Student: Which surface of the target, UPF0235 protein E6J72_11865 from a Deltaproteobacteria bacterium, does this antibody Fv cover?

Target: MTAGDVKRAVLHVRVVPRAARAALTRDQAGRWRAHVTAPPIDGAANRALVALLADRLGLPKRAFALLRGERGRDKIVAVEGASAAEIDTRLGDVVSRVDKTPRRG

Starting Fv: VH: QVQLQQSGTELMRPGASVKISCKAFGYTFTDYIMNWMKQRPGQGLDWIGYIDPFDDDTTNNRKFKGKATLTVDRSSSTAYMELSSLTSEDSAVYYCARFDRKRQGLDYWGQGTLVTVSA VL: DIVLTQSPTYLAVSLGQRATISCRASESVDYFGTSFLHWYQQKPGQPPKLLIYRASRLDSGIPARFSGSGSRTDFTLTINPVETDDVATYYCQQTRYDPLTFGSGTKLEIK

The two are predicted to dock like this:
């Protein structure tokens, strides 16, 4: 939770484009990986990342901003309305129920 | 000074289409989502939808599915809403308004465009 | 869709007194304790003007006699003291969910 009267979380997410399906996972270091079906061109992966996060967090896309679209796949995303700890907890809960490793895979 | 300047009053016949403009001044147009609202005389406000000028992403209220089409012209910092197949139910004042991500609300509004559809 | 019910529909208040306007949401508009609920003022022939955002935060340039409170489903706009410039219709609005929805409005008059 930030000091003062504004809650805002900053997420560091590695994007994995051209995935077979949309999913969030953690790597060995506990960092977020966003698997998106979109190709890594013309902002499509960035839009897919925001859509995935919005869906999993239960927030509208308008609550999200891409702060750093680093060349490549490492993204920094701001989420309005919650602290980093709250967002991390929510994503962890969602991944445990929804985005687990596919049955066949 | 942030300002949204809308096009003028439209007097229309049933069945026609009309395109309303909303020109943005005083800020970076592609940094803010543009929303559209309908207000019939003496009535409350209905949200029509929004468009993100950065990538043309749109979302429409299902009440206006097939009725309203939202577009932008980034080179002129202008948002557009086209209303098709006009009926008397479309007679209203239409507003554009900027969505501020930090506030999560509509911080600046255009002056409104009156559309009158006469039978 | 989230229904926002405002009360009263019409409110007459003496100059210098307190006006209180209620907005009730059909379900919570909070996310982790942040309320996505806003208040607008609309004078005849003018567009709405943002007064309060995220339930309780006063927008820039709005007089301190306006304040907002509440959370989840129950929200209040307070004007204290009421001045002649405050004659307007007031709307609450939520942005937690699509579609964005507005309350039906409260018309404030000076008696």
């Amino acid at each position: 939770m930030t000091a003062g009267d504004v809650k805002r979380a900053v997420l560091h997410v590695r994007v994995v484009p051209r995935a077979a399906r949309a999913a969030l996972t953690r790597d060995q270091a506990g960092r977020w990986r966003a698997h998106v079906t979109a190709p890594p061109i013309d902002g499509a992966a960035n839009r897919a990342l925001v859509a995935l996060l919005a869906d999993r967090l239960g927030l509208p896309k308008r609550a999200f901003a891409l702060l750093r679209g680093e060349r490549g796949r490492d993204k920094i995303v701001a989420v309005e309305g919650a602290s980093a700890a709250e967002i991390d907890t929510r994503l962890g809960d969602v991944v445990s129920r929804v985005d687990k490793t596919p049955r066949r895979g | 000074q942030v300002q949204l300047q809308q096009s003028g009053t439209e007097l229309m016949r049933p069945g026609a289409s009309v395109k309303i403009s909303c020109k943005a001044f005083g800020y970076t147009f592609t940094d803010y989502i543009m929303n559209w609202m309908k207000q019939r005389p003496g009535q409350g406000l209905d949200w029509i939808g929004y468009i993100d000028p950065f990538d043309d992403d749109t979302t429409n209220n299902r009440k206006f599915k097939g009725k309203a089409t939202l577009t932008v012209d980034r080179s002129s910092s202008t948002a557009y809403m086209e209303l098709s197949s006009l009926t008397s139910e479309d007679s209203a004042v239409y507003y554009c308004a900027r969505f501020d991500r930090k506030r999560q609300g509509l911080d600046y509004w255009g002056q409104g465009t009156l559309v009158t559809v006469s039978a | 869709d989230i229904v926002l019910t405002q009360s009263p529909t019409y409110l007459a208040v003496s100059l210098g007194q307190r006006a209180t306007i209620s907005c009730r949401a059909s379900e919570s508009v909070d996310y982790f304790g942040t309320s996505f609920l806003h208040w607008y003022q609309q004078k005849p022939g003018q567009p709405p003007k943002l007064l309060i955002y995220r339930a309780s935060r006063l927008d820039s340039g709005i007089p301190a006699r306006f304040s907002g409170s509440g959370s989840r489903t129950d929200f209040t706009l307070t004007i204290n003291p009421v001045e002649t410039d405050d004659v307007a219709t007031y709307y609450c609005q939520q942005t937690r969910y699509d579609p964005l929805t507005f309350g039906s409005g409260t018309k404030l008059e000076i008696k």

Tutor: It covers a short, positively charged helix, the neighboring loops and strands, and part of the N-terminal tail. The structures are models, so every effect on binding is a prediction rather than a measurement. Numbering is sequential along each chain, and each mutant is compared with the reference, the best design so far.

Student: What does VL Asp98 to Thr do?

Tutor: It is predicted to impair binding severely. In CDR-L3, Asp98 forms a salt bridge with target Arg62, which neutral threonine cannot do. The mutant has no reliable modeled placement, so that explanation is an inference.

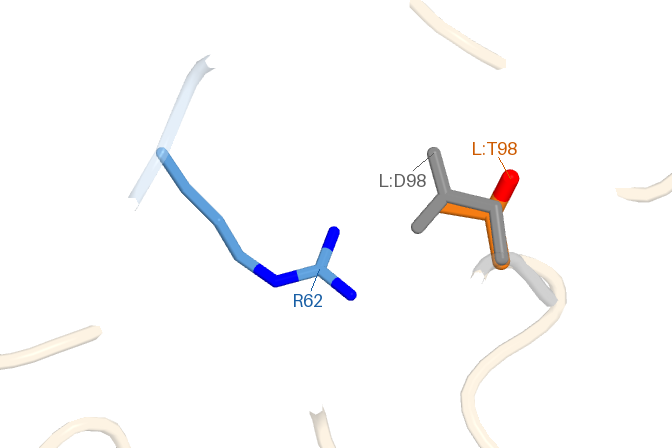
VL Asp98 to Thr overlaid on the reference near target Arg62, with the old side chain gray, the new orange and the target blue. Each close-up shows one of several predicted models, with close polar atoms joined by dashes; the text counts only contacts that most of the models share.

Student: And VH Phe99 to Glu with VL Tyr31 to Phe, Asp98 to Arg and Leu100 to Ile?

Tutor: A large impairment is predicted. VH Phe99, VL Asp98 and VL Leu100 surround target Arg62, which the new arginine might repel. VL Tyr31 also loses the hydroxyl that can bond to target Leu57's backbone.

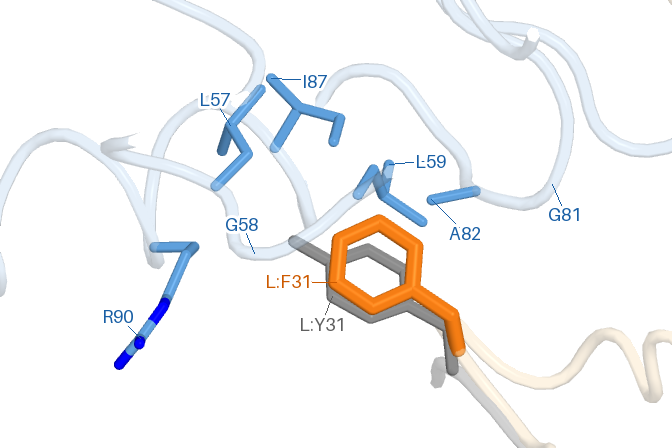
VL Tyr31 to Phe overlaid near target Leu57, Leu59 and Ala82.

Student: What about VH Lys102 to Tyr and Gln104 to Arg, plus VL Asp30 to Ser and Tyr97 to Gly?

Tutor: These are predicted to impair binding greatly. Only VH Gln104 is well engaged beforehand, bonding to target Arg62's backbone and touching Ala63 and Glu80. Arginine may fit poorly there, though its effect isn't isolated.

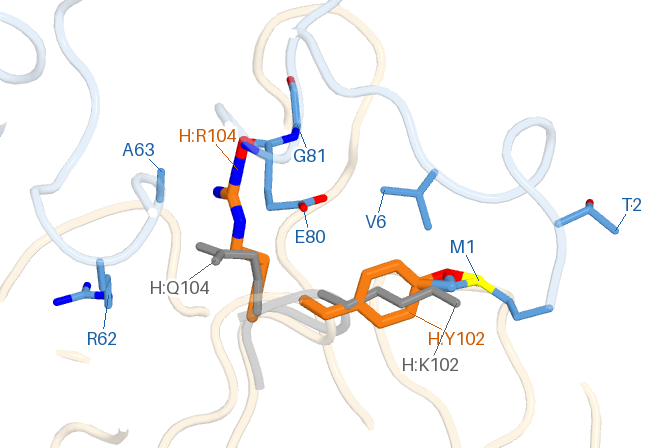
VH Gln104 to Arg and Lys102 to Tyr near target Val6, Arg62 and Glu80.

Student: VL Tyr97 to Asp with Asp98 to Ser?

Tutor: Predicted binding is badly impaired. VL Tyr97 only grazes target Arg62, and an acid there apparently cannot replace the salt bridge from next door.

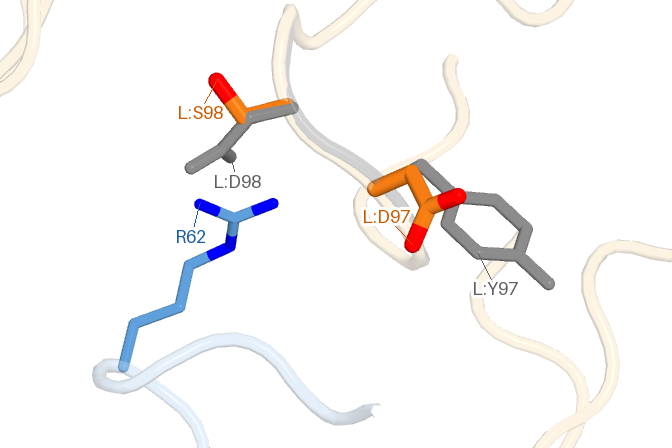
VL Tyr97 to Asp and Asp98 to Ser overlaid near target Arg62.

Student: How does VH Arg101 to Ser fare?

Tutor: It is predicted to impair binding sharply. This CDR-H3 arginine hydrogen-bonds to target Phe64's backbone and rests against Ala65. Serine is probably too short to reach that strand.

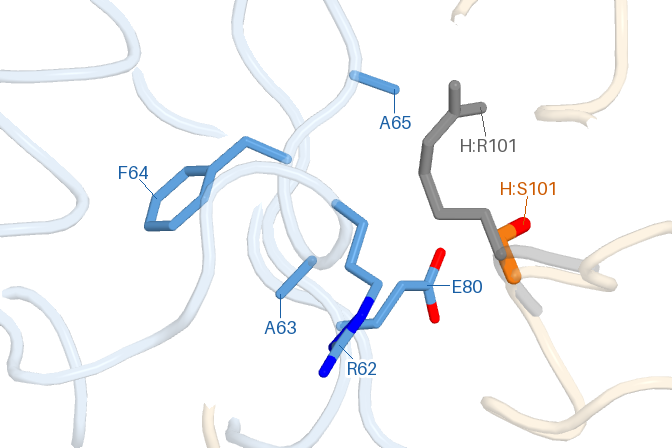
VH Arg101 to Ser near target Phe64 and Ala65.

Student: And VH Asp56 to Gly, Arg101 to Val and Gln104 to Thr, with VL Arg57 to Lys?

Tutor: The prediction is a severe impairment. VH Arg101, VH Gln104 and VL Arg57 reach the target backbone at Phe64, Arg62 and Asp5, respectively, and their replacements may all fall short.

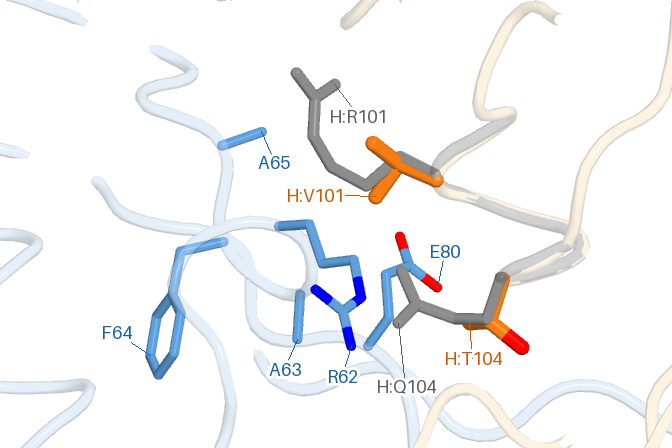
VH Arg101 to Val and Gln104 to Thr overlaid near target Arg62 and Phe64.

Student: What of VH Arg101 to Tyr with VL Phe32 to Arg, Thr34 to Glu and Arg96 to Thr?

Tutor: Together they are predicted to impair binding heavily. Besides VH Arg101's bond, they endanger those from VL Thr34 and Arg96 to the backbones of target Gly81 and Gly58. They also put a positive charge near target Arg90.

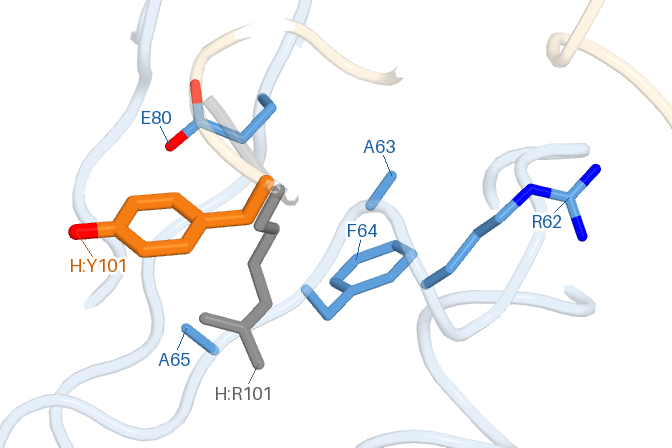
VH Arg101 to Tyr overlaid near target Phe64 and Ala65.

Student: VH Ile33 to Asp with VL Phe36 to Tyr?

Tutor: Binding is predicted to be greatly impaired. VH Ile33 lies against target Arg62, while VL Phe36 only skims the target. Losing nonpolar support may outweigh any attraction to aspartate, but without a dependable pose the cause stays open.

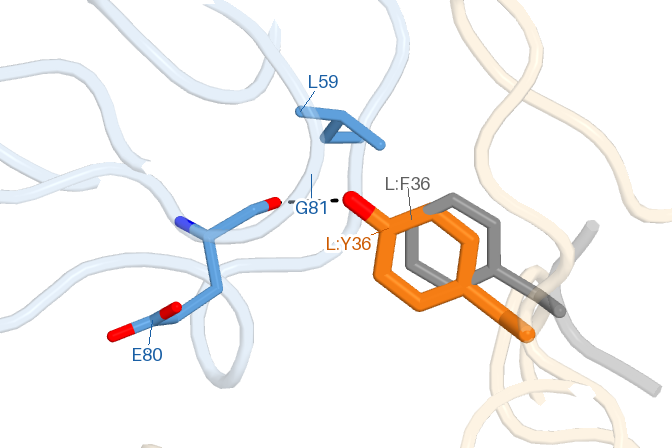
VL Phe36 to Tyr near target Leu59, Glu80 and Gly81.

Student: What does VH Lys102 to Arg do?

Tutor: It is predicted to improve binding, and becomes the reference. Lysine hardly reaches target Val6 and Glu80. Arginine forms a salt bridge with Glu80 and bonds to the backbones of target Ala3 and Val6. Its broad guanidinium offers more hydrogen-bond donors, apparently outweighing the like charge of nearby target Arg8.

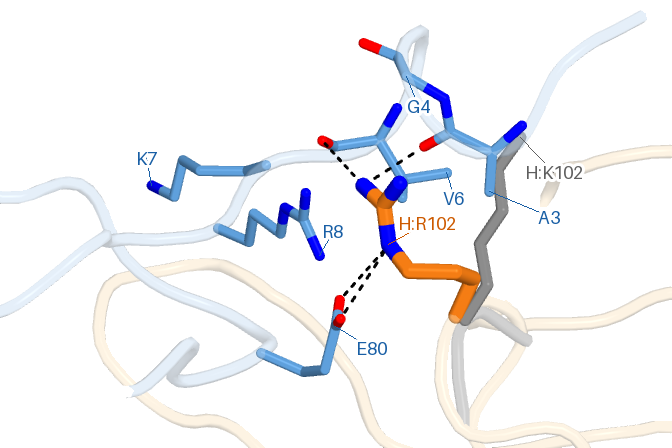
VH Lys102 to Arg near target Ala3, Val6, Arg8 and Glu80.

Student: And VH Asp55 to Asn, Arg102 to Tyr and Gln104 to Phe, with VL Arg57 to Lys?

Tutor: This mutant is predicted to impair binding. VH Asp55 and Arg102 give up salt bridges to target Arg47 and Glu80, and VH Gln104's backbone bond disappears. A new bridge from VL Lys57 to target Asp5 seems insufficient compensation.

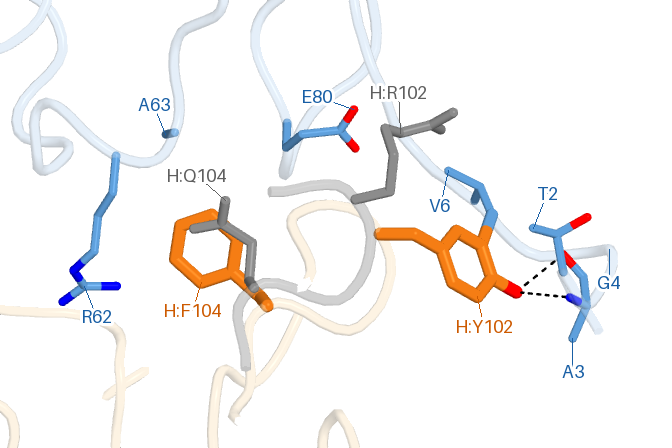
VH Arg102 to Tyr and Gln104 to Phe near target Val6, Ala63 and Glu80.

Student: What about just VH Asp55 to Asn and Arg102 to Tyr?

Tutor: That pair also impairs predicted binding. Both salt bridges vanish, and tyrosine keeps only contact with target Val6, suggesting that charge pairing matters at one or both positions.

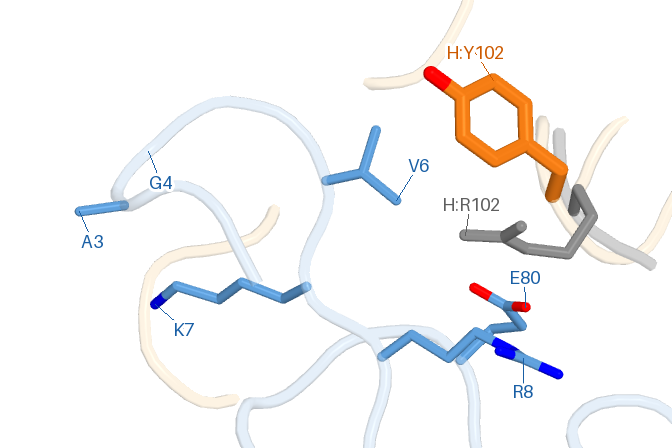
VH Arg102 to Tyr near target Val6, Arg8 and Glu80.

Student: VH Asp55 to Trp with VL Phe32 to His, Arg54 to Trp and Arg96 to Leu?

Tutor: A severe impairment is predicted, with no trustworthy pose. Tryptophan cannot form a salt bridge with target Arg47, nor can leucine's side chain bond to target Gly58. Packing by VL Phe32 and Arg54 may suffer too.

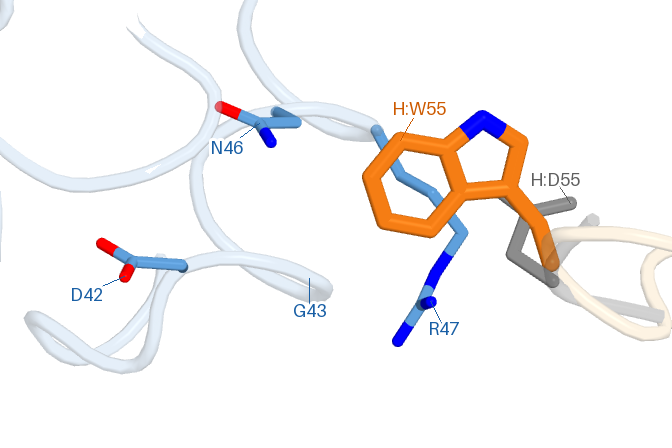
VH Asp55 to Trp overlaid near target Asn46 and Arg47.

Student: How about VH Leu106 to Ser with VL Thr95 to Val?

Tutor: They are predicted to improve binding, and both enter the reference. VH residue 106 makes no lasting target contact, and VL residue 95 keeps its own backbone's bond to target Arg62, so their contacts don't explain it. Elsewhere, VH Tyr50 and Arg101 engage Arg62 while VL Tyr97 and Leu100 release it.

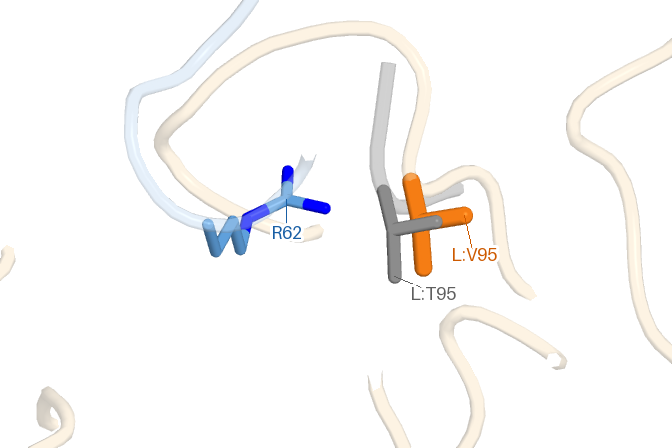
VL Thr95 to Val near target Arg62.

Student: And VH Phe54 to Ser with VL Gly33 to Asn, Phe36 to Asn and Val95 to Ile?

Tutor: Predicted binding improves, making this the reference. VL Asn33 and its neighbor Thr34 gain hydrogen bonds to target Lys7, while VL Ile95 retains the backbone bond. Neither phenylalanine has much contact to lose. The Lys7 bonds may help, but no mutation is isolated.

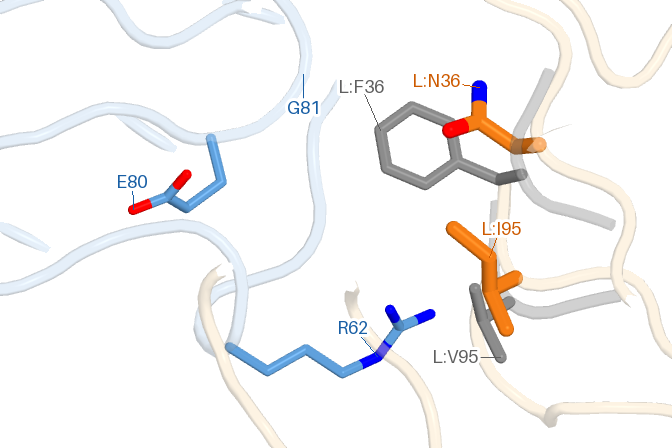
VL Val95 to Ile and Phe36 to Asn near target Arg62, Glu80 and Gly81.

Student: What of VL Tyr31 to Thr, Thr34 to Tyr, Arg54 to Val and Arg96 to Ser?

Tutor: These are predicted to impair binding greatly. VL Thr31 touches target Leu59 but misses Leu57 and Ala82, VL Ser96 loses the Gly58 bond, and VL Val54 scarcely reaches target Val6. New packing by VL Tyr34 apparently cannot compensate.

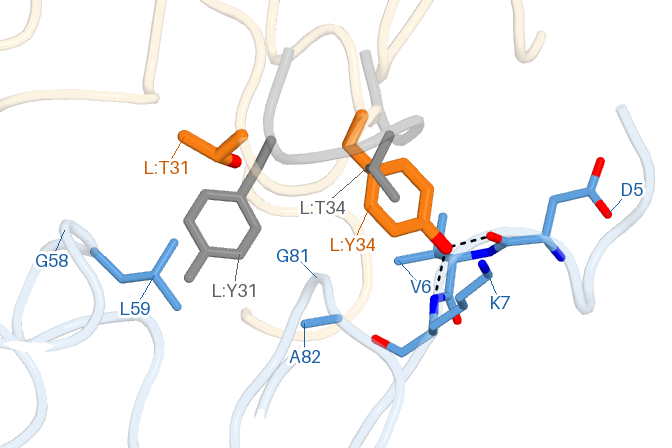
VL Thr34 to Tyr and Tyr31 to Thr near target Val6, Lys7 and Leu59.

Student: VH Phe99 to Tyr?

Tutor: Predicted binding is essentially unchanged, so the reference stays. Either ring lies against target Arg62. Tyrosine adds a hydrogen bond, perhaps offset by the cost of shedding water.

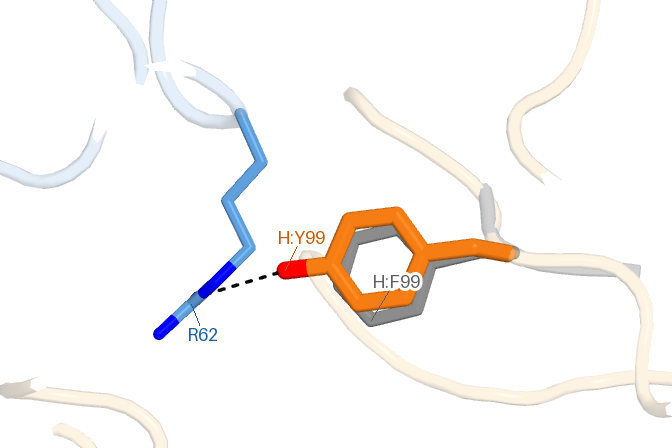
VH Phe99 to Tyr near target Arg62.

Student: And VL Tyr31 to Val with Ile95 to Thr?

Tutor: They are predicted to impair binding. Threonine preserves the backbone bond to target Arg62, but valine reaches only target Leu59, losing Leu57 and Ala82. The missing tyrosine is a plausible cause, though either mutation could contribute.

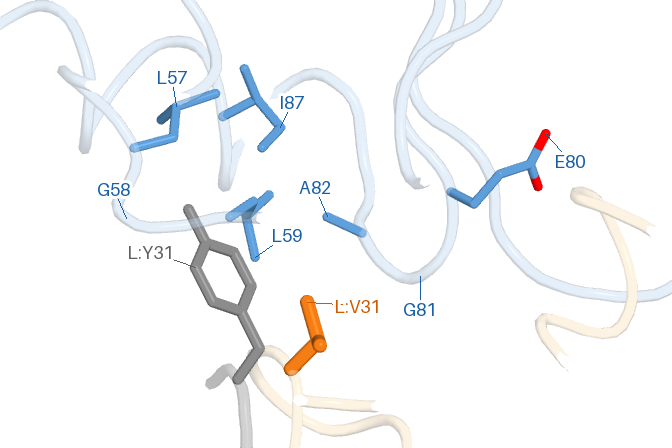
VL Tyr31 to Val near target Leu57, Leu59 and Ala82.

Student: Which design comes out best?

Tutor: The one carrying VH Phe54 to Ser, Lys102 to Arg and Leu106 to Ser, with VL Gly33 to Asn, Phe36 to Asn and Thr95 to Ile. Together these are predicted to improve binding greatly over the start.

Its sequence: VH: QVQLQQSGTELMRPGASVKISCKAFGYTFTDYIMNWMKQRPGQGLDWIGYIDPSDDDTTNNRKFKGKATLTVDRSSSTAYMELSSLTSEDSAVYYCARFDRRRQGSDYWGQGTLVTVSA VL: DIVLTQSPTYLAVSLGQRATISCRASESVDYFNTSNLHWYQQKPGQPPKLLIYRASRLDSGIPARFSGSGSRTDFTLTINPVETDDVATYYCQQIRYDPLTFGSGTKLEIK

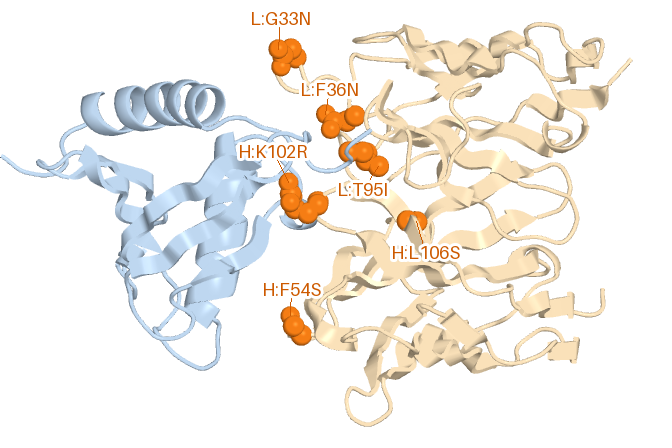
The final complex, with the target pale blue, the binder pale orange and changed side chains as orange spheres.

Student: So what does this target want from a binder?

Tutor: The predictions favor surrounding target Arg62 with an acid at VL 98, a nonpolar side chain at VH 33 and an aromatic ring at VH 99. In CDR-H3, they favor Arg101 and Gln104 for reaching the target backbone, and Arg102 for pairing with target Glu80. With less certainty, they favor VL Tyr31 against target Leu57 and Leu59, VL Arg96 at target Gly58, and small polar residues at VL 33 and 34 beside target Lys7. They argue against removing the charge of VL Asp98 or shortening the side chains that reach the target backbone, especially VH Arg101.